Designing a nanobody against a DUF1902 protein

An acidic helix beside a largely hydrophobic strand poses a mixed problem for a binder. Carboxylates are costly to bury without a partner, while nonpolar side chains gain from being covered, and here the two lay close together. The target was the DUF1902 domain-containing protein from Pseudohalocynthiibacter aestuariivivens, and the binder was a nanobody (VHH). All structures and binding outcomes described here came from calculation, and none was measured.

Target sequence: MKNRLINITATWDGKTGIWVATSTDVQGLAIEAERPEDLESKAETAIANLLGLSDAEALDVIIRFQWIA

Starting nanobody: QVQLQESGGGLVQPGGSLRLSCAASGLTSSTEAMGWFRQAPGKEREFVAMIRWISGRTDYADSVKGRFTISRDNGKNTVYLQMDSLKPEDTAVYYCAASTYYRRRYRGEEFYDSWGQGTQVTVSS

Residues are numbered sequentially along each chain, without an antibody numbering scheme. In the starting model, the binder's CDR3 residues Y101, Y102, R103 and R104 met the target strand around I62 and the helix bearing E40 and E44. I54 in CDR2 rested on target P36 and E40, and E32 in CDR1 sat near that same E40. A script chose each substitution, and each mutant was compared with its parent, the best design up to that point.

The first mutant, S to R at position 55 in CDR2, was predicted to bind far worse. The serine had only grazed target E37. An arginine might have paired with that carboxylate, but the calculation produced no reliable pose, so the cause of the loss could not be seen. S55 stayed.

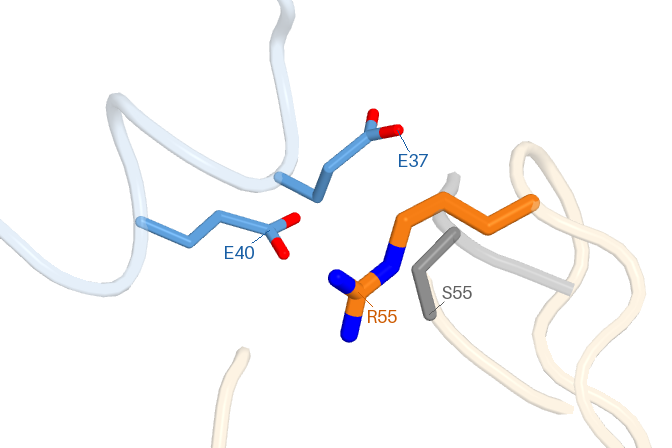
S to R at position 55 near target E37 and E40, with the old side chain gray, the new one orange and target residues blue. Dashes in these pictures mark polar contacts in a single prediction; only those that persist from model to model count as bonds in the text.

E to Q at position 32 in CDR1 ranked lower than the parent. The binder's glutamate lay close to the like charge of target E40, and glutamine would remove that repulsion while keeping nearly the same shape. Yet the mutant could not be placed with confidence, which left the result unexplained, and E32 was kept.

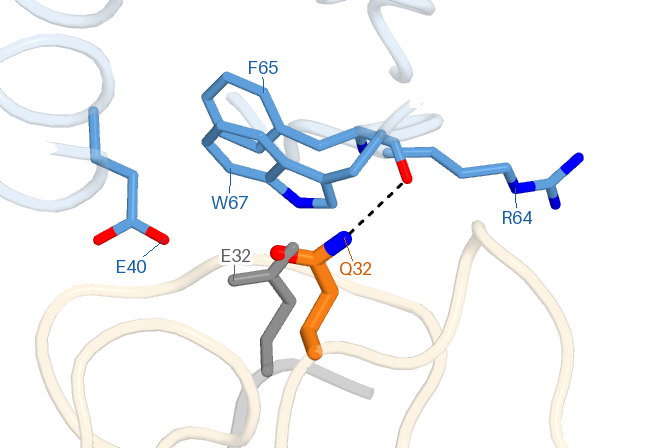
E to Q at position 32, with target E40, R64, F65 and W67.

With Y to M at position 102 in CDR3, the design underperformed badly in silico. The tyrosine had lain against target E40, E44, I63 and F65, hydrogen bonding to E44 and pairing its backbone with that of I63. The methionine mutant had no dependable pose and was dropped. Its flexible side chain, lacking both ring and hydroxyl, probably could not bridge helix and strand in the same way.

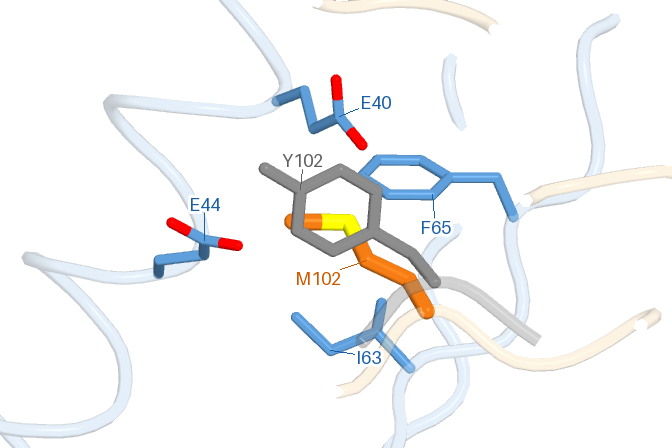
Y to M at position 102, with target E40, E44, I63 and F65.

R to V at position 103 in CDR3 was predicted to bind better. Both side chains packed against target I62, and in the mutant the binder's I54 also reached E37. The arginine had formed no salt bridge, so a compact nonpolar residue plausibly covered the isoleucine without the cost of holding a long, charged chain there. This mutant became the parent.

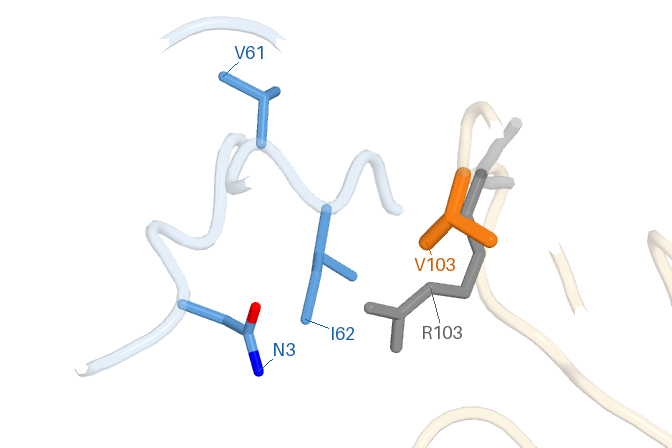
R to V at position 103, with target N3, V61 and I62.

The calculation favored Y to V at position 101, also in CDR3. The tyrosine had touched target L5, I62 and R64 and hydrogen bonded to R64, whereas valine kept only the contact with I62. The lost contacts did not explain the gain, although a β-branched residue may have suited a loop running alongside a strand. V101 was carried forward with V103.

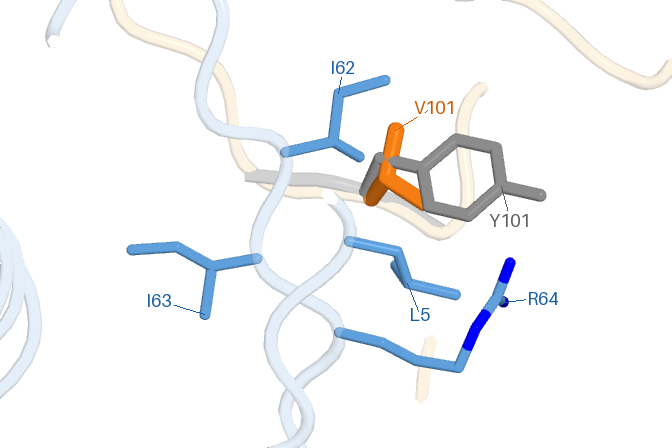
Y to V at position 101, with target L5, I62, I63 and R64.

T to I at position 100 in CDR3 ranked far lower. Threonine and isoleucine alike made only glancing contact with target R64, so the interface offered no explanation. The threonine, which was retained, may have mattered to the shape of the loop itself.

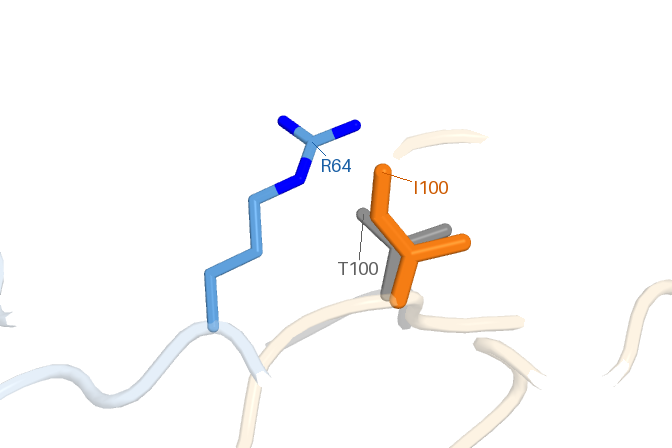
T to I at position 100, with target R64.

The mutant with I to F at position 54 in CDR2 outperformed its parent in silico. Isoleucine had by then been packing against target P36, E37, E40 and W67, and phenylalanine kept all of these except E40. Aromatic rings pack well against proline and tryptophan, which may account for the gain. F54 joined the two valines in the new parent.

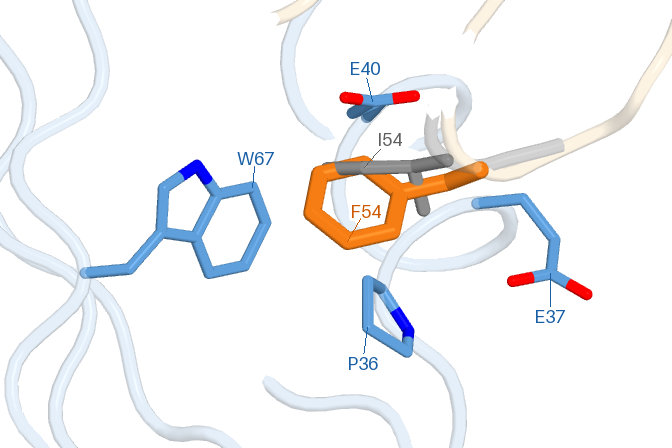
I to F at position 54, with target P36, E37, E40 and W67.

S to T at position 29 in CDR1 left predicted binding essentially unchanged. Either residue merely brushed target W67, so the added methyl group apparently had little to act on. The parent kept its serine.

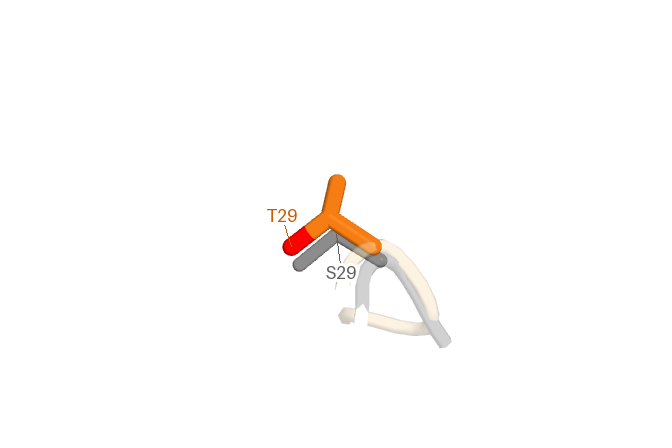
S to T at position 29, with no target residue close enough to be drawn.

T to A at position 100 was strongly disfavored by the calculation. Alanine, like threonine, scarcely reached target R64, and again the contacts gave no reason for the loss. Since both a larger and a smaller nonpolar residue had fared poorly, the threonine hydroxyl may have helped to organize CDR3. T100 remained.

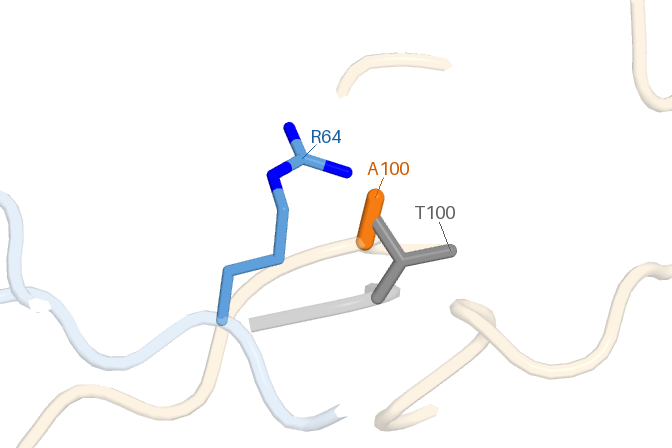
T to A at position 100, with target R64.

Y to R at position 102 was predicted to bind much worse. A positive charge might have complemented target E40 and E44, but no trustworthy pose emerged to replace the tyrosine's packing and hydrogen bonds. Together with the methionine result, this suggested that the position needed the ring, its hydroxyl or both. The tyrosine stayed.

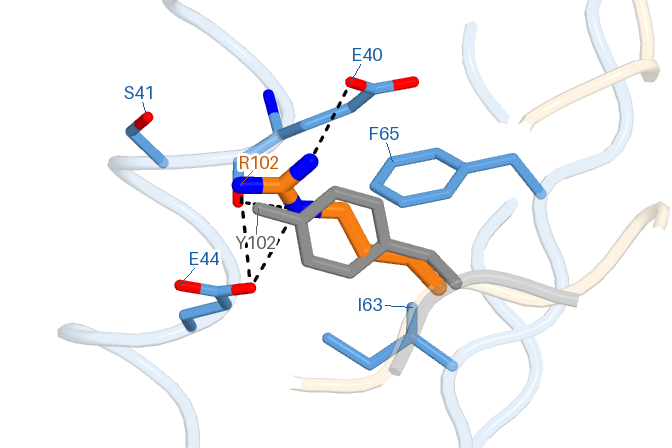
Y to R at position 102, with target E40, S41, E44, I63 and F65.

Substituting E to R at position 32 gave a mutant that ranked far below the parent. By this stage the binder's glutamate, still near target E40, was hydrogen bonded to W67. Arginine formed a salt bridge with E40 and packed against E40 and W67, but that hydrogen bond was gone, and the binder's F54 lost its hold on P36, E37 and W67. The new ion pair apparently did not repay those losses, and it was not adopted.

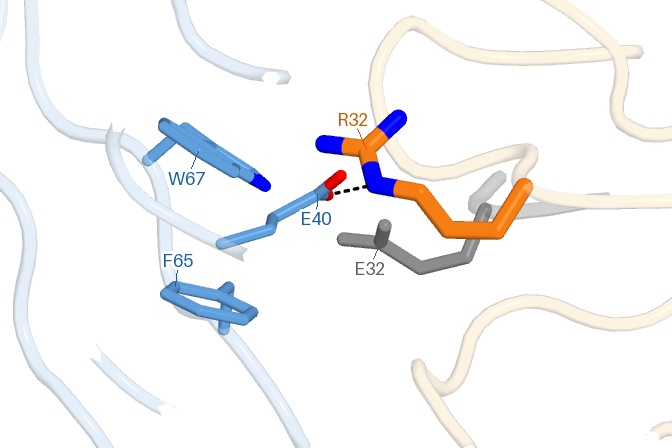
E to R at position 32, with target E40, F65 and W67.

R to K at position 104 in CDR3 performed about as well as the parent in silico. Arginine had packed against target E44 and L59 and formed a salt bridge with E44. Lysine kept only L59, and the binder's Y102 also lost its hydrogen bond to E44. These polar links therefore seemed to contribute little overall, perhaps because water competed for them. With no gain, R104 was retained.

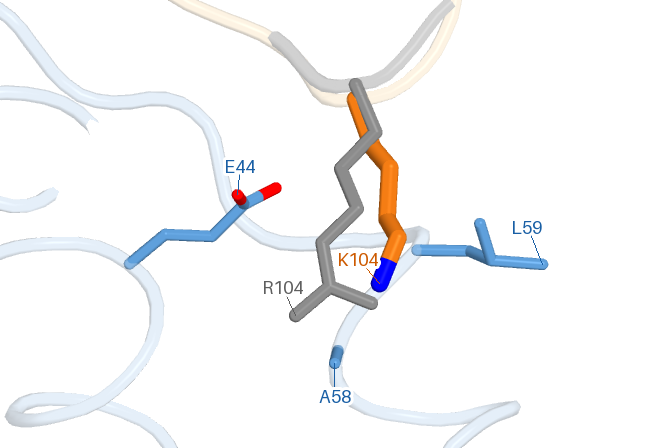
R to K at position 104, with target E44, A58 and L59.

The calculation disfavored V to W at position 101. Tryptophan kept the valine's contact with target I62 and added R64, yet the wider coverage brought no benefit. Tyrosine had also ranked below valine, so a bulky aromatic ring seemed a poor fit here. V101 stayed in place.

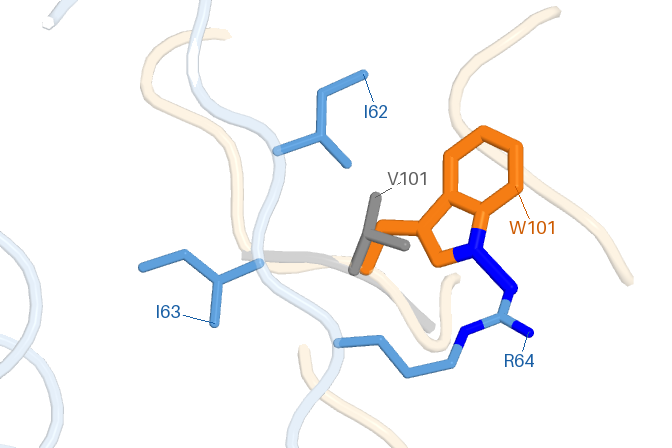
V to W at position 101, with target I62, I63 and R64.

For F to T at position 54, predicted binding was far worse. The phenylalanine's packing against target P36, E37 and W67 disappeared, leaving threonine with a marginal approach to E40. A short polar side chain was presumably unable to cover this patch, and the mutant was set aside.

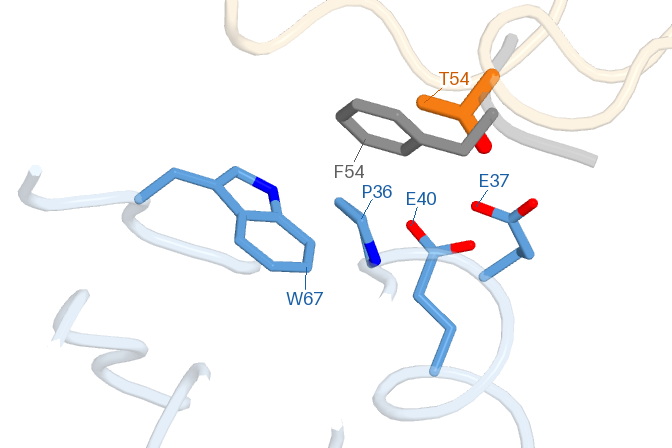
F to T at position 54, with target P36, E37, E40 and W67.

E to N at position 32 underperformed by a wide margin in silico. The shorter, neutral asparagine lost the hydrogen bond to target W67 and only skimmed E40, F65 and W67. Elsewhere, the binder's S29 gained a hydrogen bond to the W67 backbone, while F54 lost contact with E37. Relieving the charge repulsion again brought no net benefit, and the glutamate was kept.

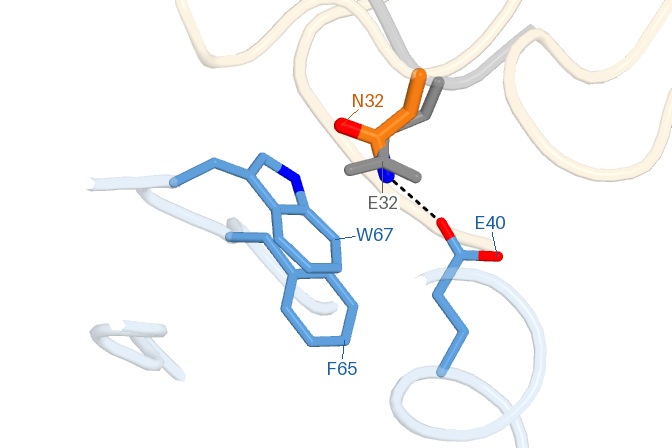
E to N at position 32, with target E40, F65 and W67.

F to L at position 54 ranked lower. Leucine touched target P36, E37 and W67 as phenylalanine had, and reached E40 as well, but the hydrogen bond from the binder's E32 to W67 was lost. Both leucine and isoleucine thus touched more of the target's residues than phenylalanine and ranked below it, suggesting that the flat ring fitted better. F54 was retained.

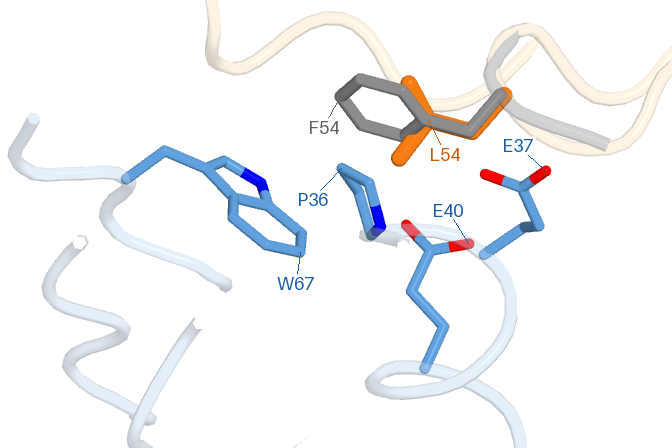
F to L at position 54, with target P36, E37, E40 and W67.

The calculation showed no real preference for or against V to L at position 101. Leucine packed against target I62, as valine did, and extended to R64. Touching R64 was therefore probably not what had penalized the aromatic residues, and β-branching did not appear essential either. A modest aliphatic side chain seemed to suffice, and the parent kept V101.

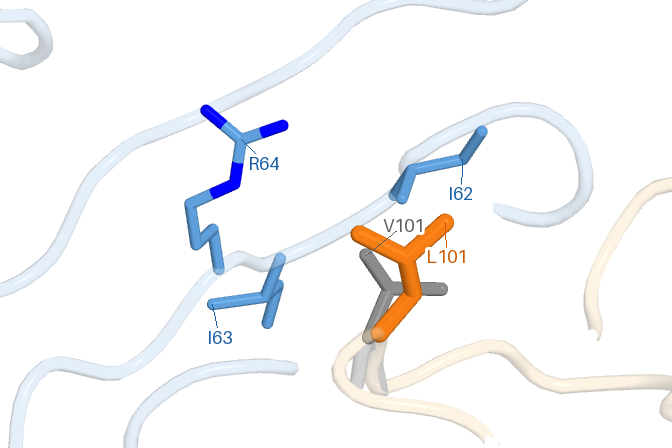
V to L at position 101, with target I62, I63 and R64.

E to Y at position 32 was predicted to bind far worse. The glutamate had been hydrogen bonded to target W67, but the tyrosine mutant yielded no credible pose for comparison. Since glutamine, arginine and asparagine had also ranked lower, the position may have needed glutamate's particular combination of reach and carboxylate. E32 stayed.

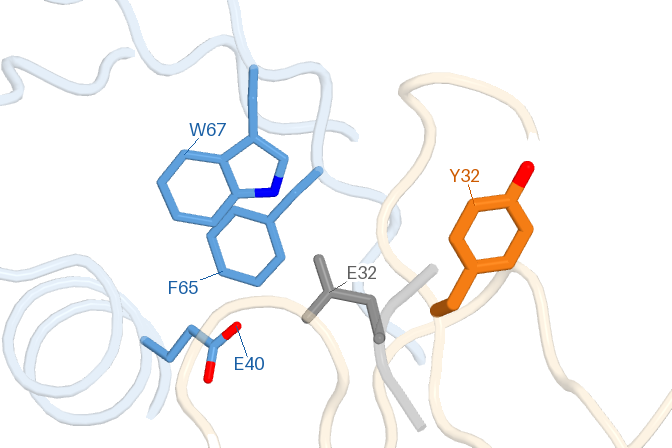
E to Y at position 32, with target E40, F65 and W67.

R to H at position 104 ranked level with the parent and was not taken forward. Histidine gave up the packing and salt bridge with target E44 but still lay against L59. As with lysine, this suggested that the salt bridge was dispensable. Whether the shared L59 contact mattered was not tested.

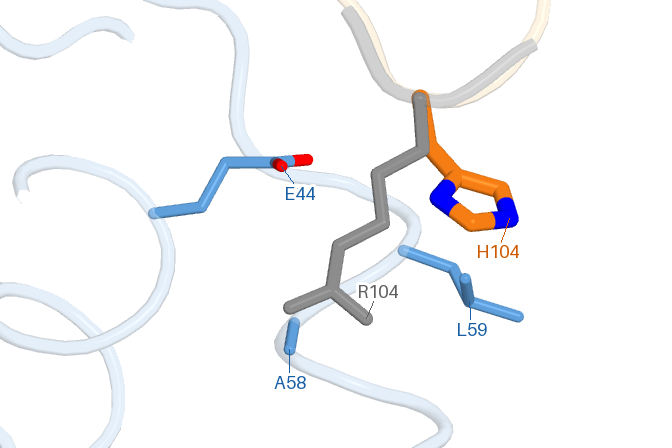
R to H at position 104, with target E44, A58 and L59.

The best design overall carried R to V at position 103, Y to V at position 101 and I to F at position 54. It was predicted to bind far better than the starting nanobody, with a confidently modelled interface.

Final nanobody: QVQLQESGGGLVQPGGSLRLSCAASGLTSSTEAMGWFRQAPGKEREFVAMIRWFSGRTDYADSVKGRFTISRDNGKNTVYLQMDSLKPEDTAVYYCAASTVYVRRYRGEEFYDSWGQGTQVTVSS

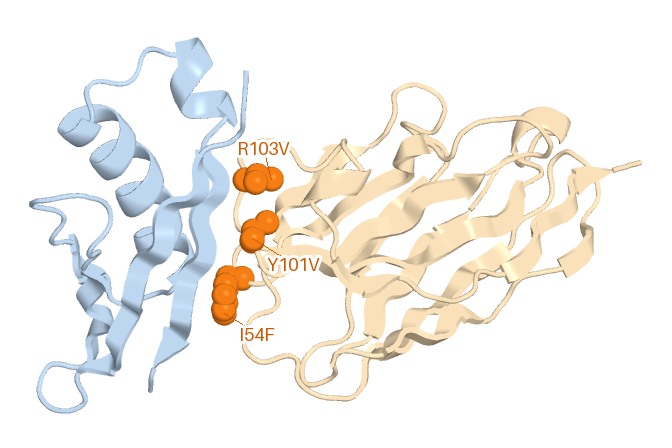
The whole final complex, with the target pale blue, the binder pale orange and the side chains that differ from the start as orange spheres.

For this target, the predictions favored nonpolar cover of the strand residue I62, supplied by the binder's V101, V103 and F111. Position 101 accepted valine or leucine and did less well with large aromatics. At position 102 they favored tyrosine, spanning helix and strand and pairing its backbone with target I63. At position 54, phenylalanine against target P36, E37 and W67 ranked above the aliphatic residues and far above threonine. The calculations also favored keeping the binder's E32, hydrogen bonded to target W67 despite the nearby E40, and T100, despite its minimal contact. Position 104 tolerated arginine, lysine or histidine, and position 29 serine or threonine. The main thing to avoid was adding positive charge simply because the helix was acidic: arginine at binder positions 32, 55 and 102 was strongly disfavored, even where it formed a salt bridge.